# Design review of a minibinder against hemerythrin

The target was bacterial hemerythrin.

Target sequence: MKIEWTPDLAVGSPAIDDQHKELFHRVDQLLEACNQGKGRDTVGGLLKFLEEYVVTHFGTEEEYMTRFAYPKMAEHQAQHEQFVQSLAPLKEAFAKEGPGLNLVILTNRIIINWLNAHIRNVDKQLGAFLKDKL

Starting binder sequence: LSEPERQLLAEMRTILELLRAFLEKGADPAEAGRLAMGNLREVFARHLRRNPDDPDAIRQGRRAFRRYMRLIRRAVREAAARRAANQ

Predicted structure:
Amino acid sequence: MKIEWTPDLAVGSPAIDDQHKELFHRVDQLLEACNQGKGRDTVGGLLKFLEEYVVTHFGTEEEYMTRFAYPKMAEHQAQHEQFVQSLAPLKEAFAKEGPGLNLVILTNRIIINWLNAHIRNVDKQLGAFLKDKL
Amino acid sequence: LSEPERQLLAEMRTILELLRAFLEKGADPAEAGRLAMGNLREVFARHLRRNPDDPDAIRQGRRAFRRYMRLIRRAVREAAARRAANQ
């Protein structure tokens, strides 16, 4: 299964759109390493690399929301917090089982599906709000 | 189809597709089947939690769950048969 950012995901903020592209790139790297049968150290490093960027990306969006007093900030932050908490079962599965089918399924369920829904339903609203501010 | 139903079907389809890909690459059929089934149950359970008072959503989710359980079990049986035939 291939994962990539597509133009219909654009939210209209170049900084946010670039970070979304990087997020999809890091997910694709993780999945490709699993598909190639890479070992636990390589896949674990890619999982950490992805997780660290998720935190960085949420920090960027939250900084914009604070700077410009985004009316739906609390609602948006709650979704970020829920996603970070949802990474726990993915990390536990990796620690227990290493790279393999379960990690790939959980990455699809927890990360890919969430990113698509969050960008389309939540980040686009933020992007529209920011259009006149940046 | 409603967006929650569309999401449910997409997730269940993805589990089956990934299972088939791993079985084709030689994954152990019994272990791969257990992992796929466990994830299918989690996706179904989440659907029920998100739609607790919607009888149509519950019925559609249960129908999808039964369908994909059968498809997973068939994929596992076929992979096990191929493995036995090659030994």
């Amino acid at each position: 299964m291939k994962i990539e950012w597509t133009p219909d995901l654009a939210v209209g903020s170049p900084a946010i759109d670039d970070q979304h592209k990087e997020l999809f790139h890091r997910v694709d790297q993780l999945l490709e390493a699993c598909n190639q049968g890479k070992g636990r150290d390589t896949v674990g490093g890619l999982l950490k690399f992805l997780e660290e960027y998720v935190v960085t990306h949420f920090g960027t969006e939250e900084e914009y929301m604070t700077r410009f007093a985004y009316p739906k900030m609390a609602e948006h932050q709650a979704q970020h917090e829920q996603f970070v908490q949802s990474l726990a079962p993915l990390k536990e599965a990796f620690a227990k089982e290493g790279p393999g089918l379960n990690l790939v399924i959980l990455t699809n369920r927890i990360i890919i599906n969430w990113l698509n829904a969050h960008i389309r339903n939540v980040d686009k609203q933020l992007g529209a709000f920011l259009k006149d501010k940046l | 189809l409603s967006e929650p139903e569309r999401q449910l079907l997409a997730e269940m389809r993805t589990i089956l597709e990934l299972l088939r890909a791993f079985l084709e690459k030689g994954a152990d059929p019994a272990e791969a089947g257990r992992l796929a089934m466990g994830n299918l149950r989690e996706v179904f359970a989440r659907h029920l939690r998100r739609n607790p008072d919607d009888p149509d959503a519950i019925r559609q989710g249960r129908r999808a769950f039964r369908r994909y359980m059968r498809l997973i079990r068939r994929a596992v049986r076929e992979a096990a048969a191929r493995r036995a035939a090659n030994q």

All structures, and all verdicts on whether a replacement raised, lowered or preserved binding, were computed rather than measured.

Trial 1. Binder Phe22 to Asn, in helix 1, and Val43 to Trp, in helix 2, were together predicted to weaken binding greatly. Phe22 had rested against target Gly100, Leu101 and Val104, and Val43 against target Arg109. The variant could not be placed reliably on the target. Asn may have been too small and polar for that nonpolar patch, or Trp too bulky beside Arg109, but the trial could not separate the two effects. The starting design remained the baseline.

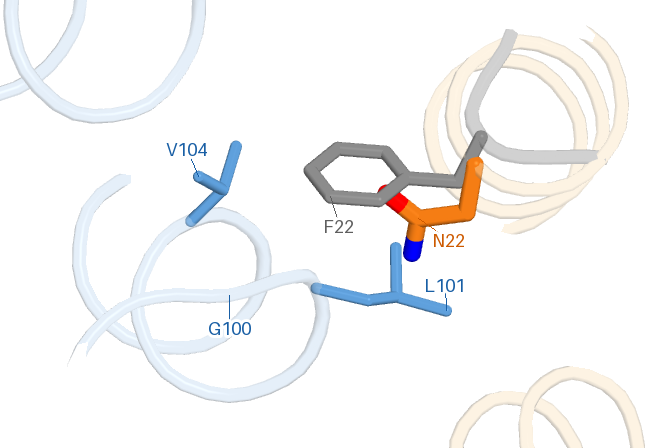
Binder Phe22 to Asn is overlaid on the earlier pose, with the old side chain in gray, the new one in orange, and target Gly100, Leu101 and Val104 in blue. The close-ups each come from a single predicted structure, whose polar contacts are dashed; the text follows the consensus of the predictions, so the two can differ.

Trial 2. With binder Phe22 to Ile alone, predicted affinity fell sharply. No dependable bound structure emerged, although the side chain was still hydrophobic. Ile is shorter than Phe and has no flat ring, so it probably could not cover the surface running from the target's loop residue Gly100 to the helical Leu101 and Val104. Nonpolar character was apparently not enough here, and Phe22 stayed.

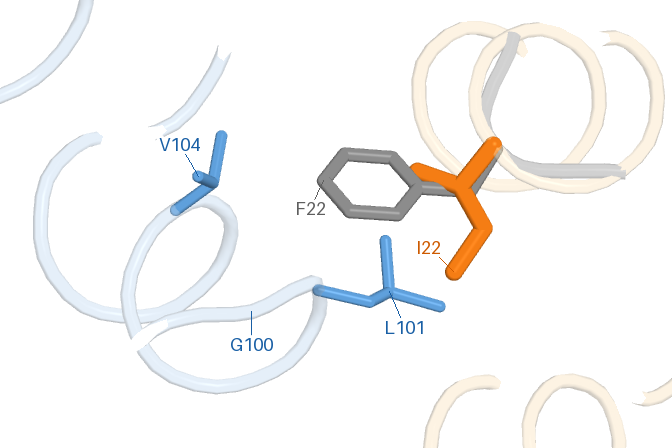
Binder Phe22 to Ile is overlaid on the earlier pose beside target Gly100, Leu101 and Val104.

Trial 3. Binder Glu42 to Asn, in helix 2, sent computed binding far down. Glu42 had lain against target Arg109, whereas the variant had no trustworthy pose from which to read contacts. The replacement both shortened the side chain and removed a negative charge next to a positive one. The charge may have mattered especially because the binder's own Arg46 also sat near Arg109, where an acidic neighbor could ease the repulsion. The baseline was unchanged.

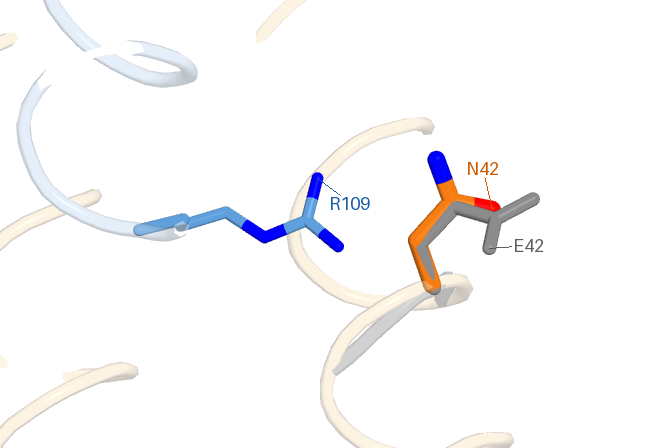
Binder Glu42 to Asn is overlaid on the earlier pose next to target Arg109.

Trial 4. Binder Asn39 to Leu, in helix 2, was predicted to weaken binding severely. Asn39 had formed hydrogen bonds with target Asn102 and Arg109 while packing against Ile105 and Arg109. With Leu, the binder's position became uncertain. Leu is roughly the size of Asn, but its side chain cannot form hydrogen bonds, which suggested that filling the space did not make up for losing the polar interactions. It was not kept.

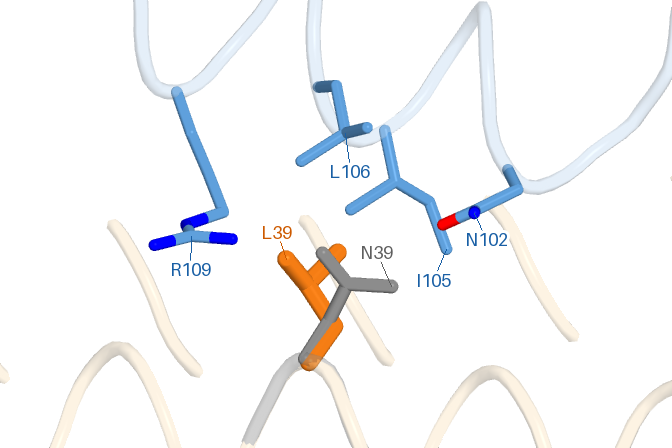
Binder Asn39 to Leu is overlaid on the earlier pose among target Asn102, Ile105, Leu106 and Arg109.

Trial 5. Binder Asn39 to Ala produced a large fall in predicted affinity. No convincing complex was modelled. Ala removed the amide that had bonded to target Asn102 and Arg109, and it offered little to pack against Ile105. Since so small a residue was unlikely to clash, the result pointed to the loss of Asn's interactions as the cause. The baseline retained Asn39.

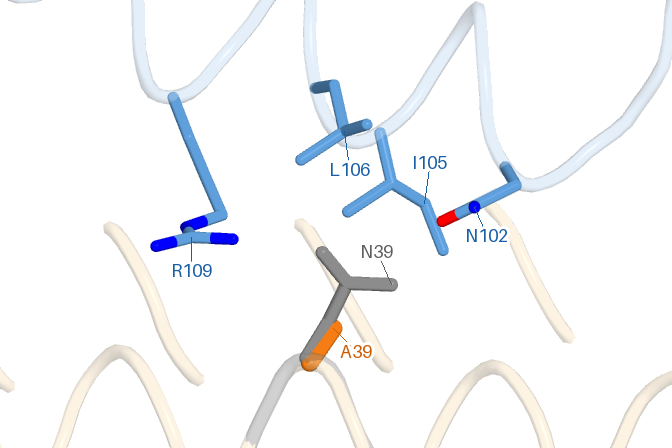
Binder Asn39 to Ala is superimposed on the earlier pose with target Asn102, Ile105, Leu106 and Arg109.

Trial 6. Binder Ala21 to Arg, in helix 1, was combined with Glu42 to Asp, in helix 2, and predicted affinity rose. Ala21 had made no persistent contact, and Arg21 only grazed target Met1. Where Glu42 had simply packed against target Arg109, Asp42 formed a salt bridge with it. The shorter acid may have held its charge in a better place, but neither replacement was tested alone, so the gain belonged to the pair. Both entered the new baseline.

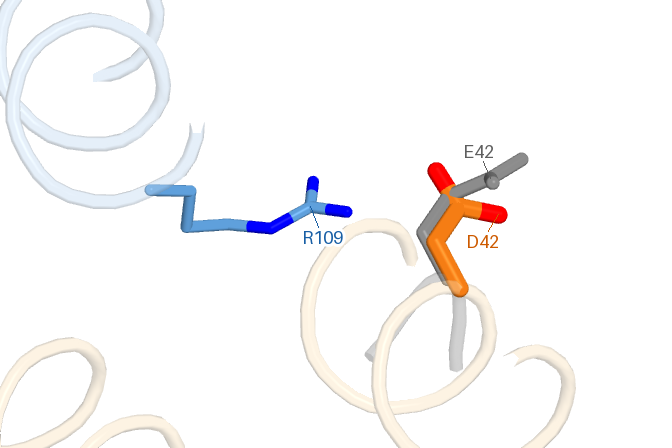
Binder Glu42 to Asp is shown with target Arg109.

Trial 7. After binder Asn39 to Glu, computed binding went down steeply. In the baseline, Asn39 hydrogen-bonded to target Asn102 and Arg109 and leaned on Ile105; the variant gave no reliable arrangement. An acid might have seemed a natural partner for Arg109. However, charged Glu cannot donate a hydrogen bond from its side chain and is costly to bury near Ile105, and either property could have counted against it. The replacement was dropped.

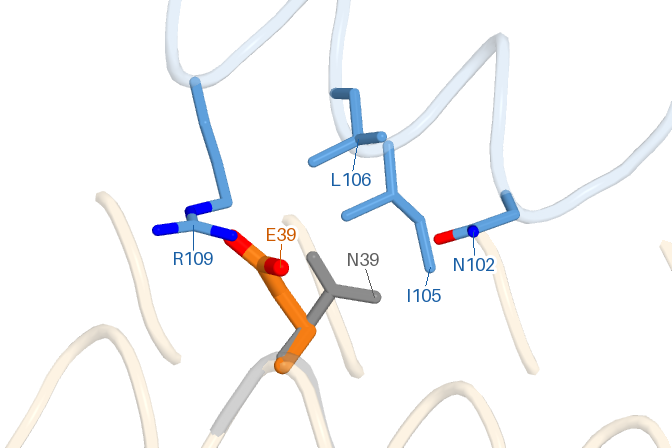
Binder Asn39 to Glu is overlaid on the earlier pose near target Asn102, Ile105, Leu106 and Arg109.

Trial 8. Binder Arg20 to Ile, in helix 1, was predicted to strengthen binding. Neither side chain made lasting contact with the target, so the contacts did not explain the gain. An indirect effect, through the binder's own packing or its reduced positive charge, was possible but untested. Ile20 was carried forward into the baseline.

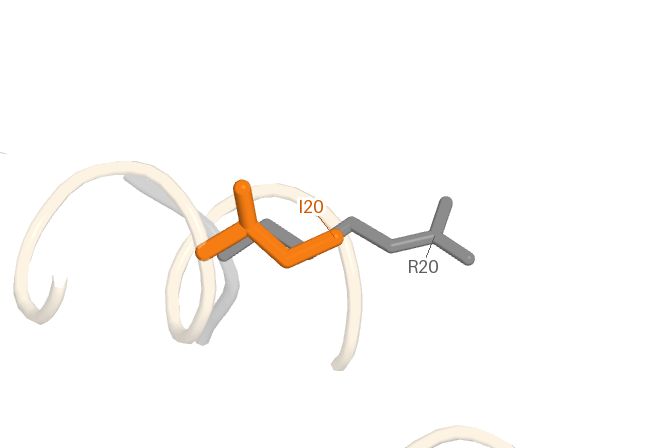
Binder Arg20 to Ile is shown, with no target residue near enough to be drawn.

Trial 9. Binder Phe22 to His lowered predicted affinity by a wide margin. His still lay against target Leu101 and Val104, but the contact that Phe had made with Gly100 was gone. Its ring is smaller and more polar, and was probably a poorer match for this surface. Taken with the Ile variant, this suggested that the position needed both the breadth and the nonpolar face of a phenyl ring. Phe22 was retained.

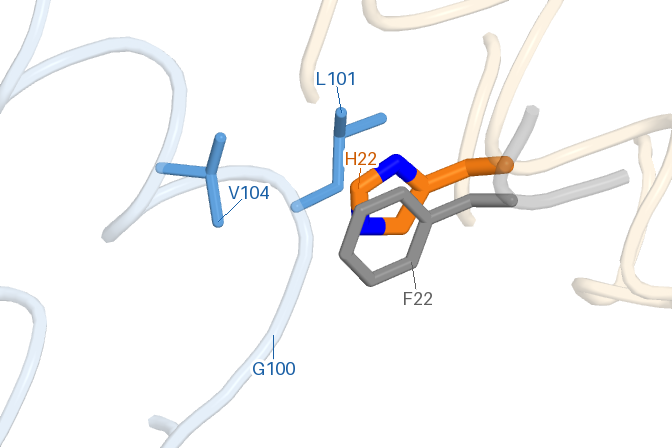
Binder Phe22 to His is shown against target Gly100, Leu101 and Val104.

Trial 10. With binder Leu35 to Ile, in helix 2, computed binding went up. Leu35 had packed against target Asn102, and Ile35 kept that contact while also reaching Leu101, part of the patch under binder Phe22. The two side chains are equal in size, but Ile branches closer to the backbone, so the gain plausibly came from a shape that fitted this spot more closely. Ile35 joined the baseline.

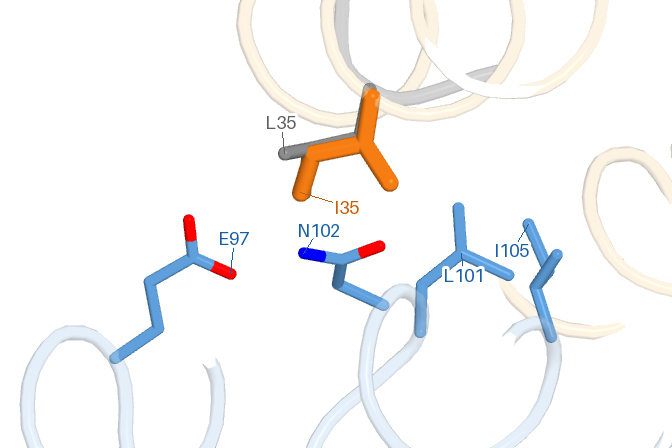
Binder Leu35 to Ile is shown with target Glu97, Leu101, Asn102 and Ile105.

Trial 11. Binder Ile35 to Met was predicted to weaken binding. Met touched target Leu101 and Asn102 just as Ile had, and elsewhere binder Lys25 even gained a hydrogen bond to target Asn35. The contacts therefore did not account for the decline. One reading was that the long, flexible Met fitted less snugly than the compact Ile, despite having the same neighbors. The baseline kept Ile35.

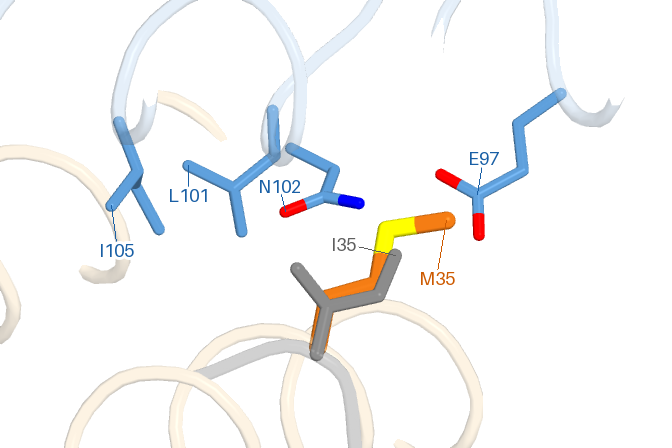
Binder Ile35 to Met appears beside target Glu97, Leu101, Asn102 and Ile105.

Trial 12. Binder Glu11 to Asp, in helix 1, left predicted affinity about the same. The shorter acid preserved the hydrogen bond to target Asn113, suggesting some freedom in side-chain length. Elsewhere, binder Thr14 gained contact with target Met1, while binder Asp42 lost its salt bridge to target Arg109. These changes may have offset each other, or each may have mattered little. The replacement was not adopted.

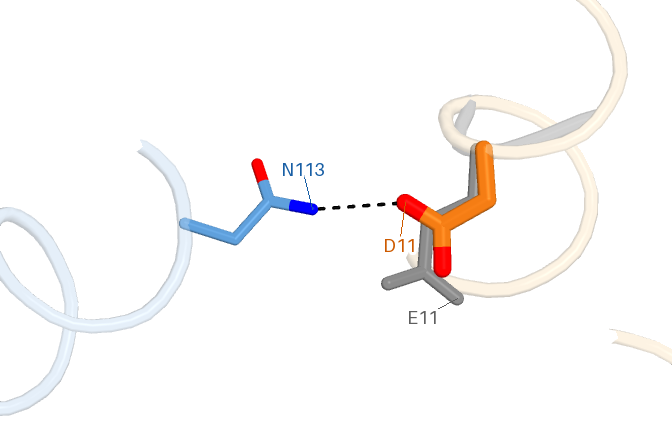
Binder Glu11 to Asp is shown next to target Asn113.

Trial 13. Binder Leu18 to Glu, in helix 1, brought computed binding down. Like Leu, Glu lay against target Val104 and Ile105, but it put a charged group beside hydrocarbon side chains that could not compensate for its lost contact with water. The salt bridge between binder Asp42 and target Arg109 also disappeared. Because that bridge had been lost without a net penalty in trial 12, the chemical mismatch seemed the likelier cause. Leu18 stayed.

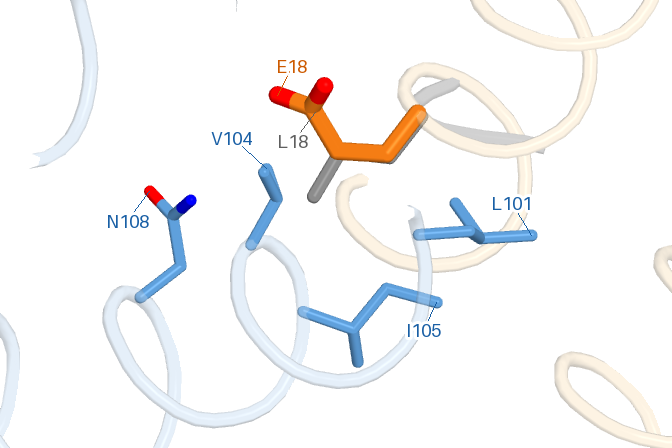
Binder Leu18 to Glu is shown among target Leu101, Val104, Ile105 and Asn108.

Trial 14. With binder Arg21 to Lys, computed binding was essentially unchanged. In this baseline Arg21 only brushed target Asn35, and Lys21 made similarly faint contact with target Met1 and Asn35. The position appeared to lie at the rim of the interface, where either long, positive side chain would serve. Arg21 remained in the baseline.

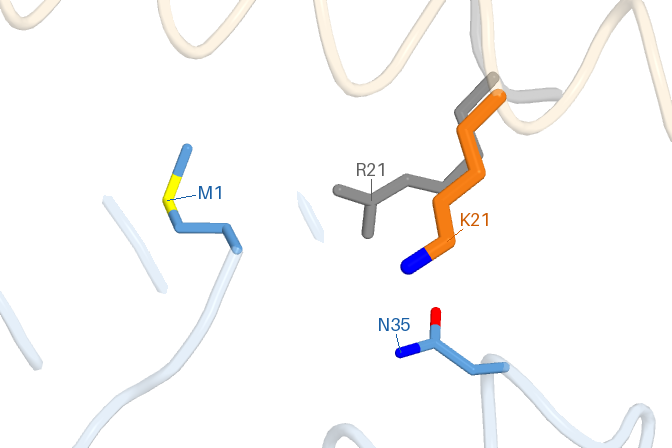
Binder Arg21 to Lys is shown with target Met1 and Asn35.

Trial 15. Binder Gln7 to Glu, early in helix 1, made no appreciable difference to predicted affinity. Neither residue engaged the target consistently. The hydrogen bond from binder Glu11 to target Asn113 was lost in this variant, which suggested that this particular bond was not indispensable. Gln7 was left in place.

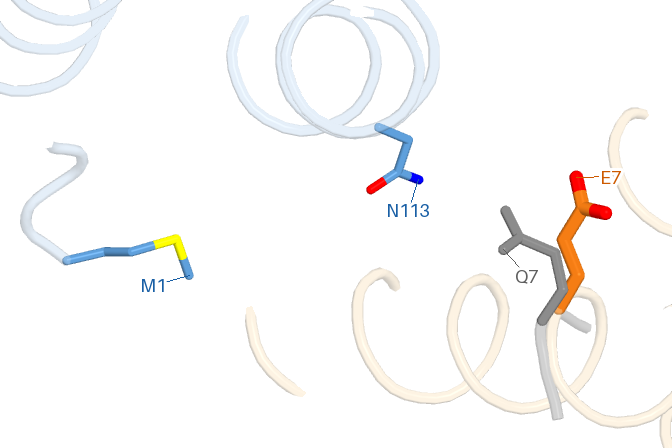
Binder Gln7 to Glu appears with target Met1 and Asn113.

Trial 16. Binder Asn39 to His was predicted to leave binding about where it was. His preserved the hydrogen bonds to target Asn102 and Arg109 and the packing against Ile105, and it added contact with Leu106 and Arg109 to no evident benefit. Like Asn, and unlike Leu, Ala or charged Glu, a neutral His side chain can both donate and accept hydrogen bonds. That shared ability probably explained why it was tolerated. The baseline kept Asn39.

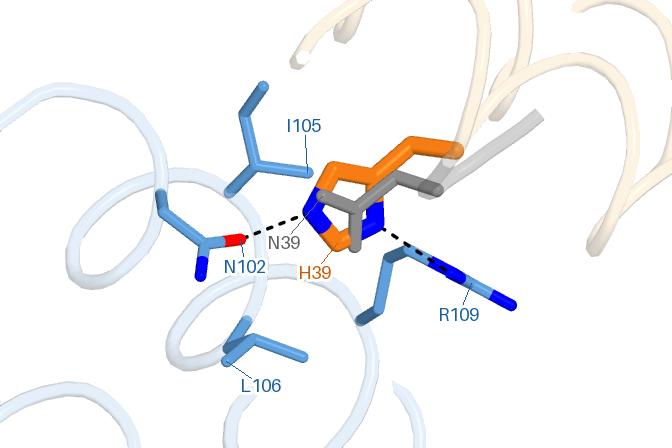
Binder Asn39 to His is shown among target Asn102, Ile105, Leu106 and Arg109.

Trial 17. After binder Glu11 to Ile, predicted affinity fell a long way. The hydrogen bond to target Asn113 vanished, the binder shifted on the target, and Ile11 made only glancing contact with target Glu22. Trial 15 had lost the same bond at no clear cost, so its absence was unlikely to be the whole explanation. More plausibly, exchanging an acid for a branched nonpolar residue disfavored the original placement. The replacement was discarded.

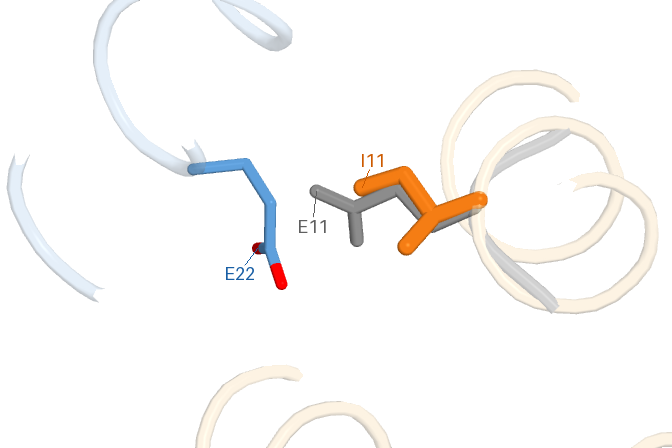
Binder Glu11 to Ile is shown near target Glu22, with the old binder laid onto the new pose.

The best design overall was the baseline reached in trial 10, which carried Arg20 to Ile, Ala21 to Arg, Leu35 to Ile and Glu42 to Asp. Its predicted binding was far stronger than that of the starting design, and its interface was modelled with confidence.

Final binder sequence: LSEPERQLLAEMRTILELLIRFLEKGADPAEAGRIAMGNLRDVFARHLRRNPDDPDAIRQGRRAFRRYMRLIRRAVREAAARRAANQ

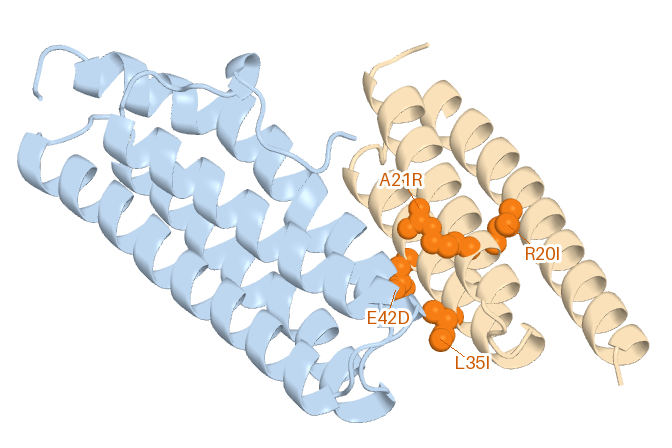
The whole final complex is shown with the target in pale blue, the binder in pale orange, and the side chains that differ from the start as orange spheres.

The predictions favored a binder whose first two helices covered the target from Gly100 to Asn113. On helix 1, Ile15, Leu18 and Phe22 met the nonpolar patch of target Gly100, Leu101, Val104 and Ile105, while Thr14 rested on target Asn108. Binder position 22 did best with a broad, nonpolar ring, position 18 with hydrophobic Leu, and position 11 with an acid of either length facing target Asn113. Thr14 and Ile15 were never varied.

On helix 2, the predictions preferred Ile at position 35, against target Leu101 and Asn102. Position 39 called for Asn or His, able to hydrogen-bond with target Asn102 and Arg109. Position 42 called for an acid beside Arg109, though the advantage of Asp over Glu was seen only together with binder Arg21. Binder Val43 and Arg46 also bordered Arg109, and the like charge of Arg46 was left unexplored. Away from the interface, Ile was favored over Arg at binder position 20 for reasons the contacts did not reveal.

The binder replacements to avoid, by these predictions, were smaller or more polar residues at 22, an acid at 18, Ile at 11, Met in place of Ile at 35, Asn at 42, and Leu, Ala or Glu at 39. Touching the same target residues did not ensure the same computed binding, which appeared to depend on each side chain's shape and polarity suiting the surface beneath it.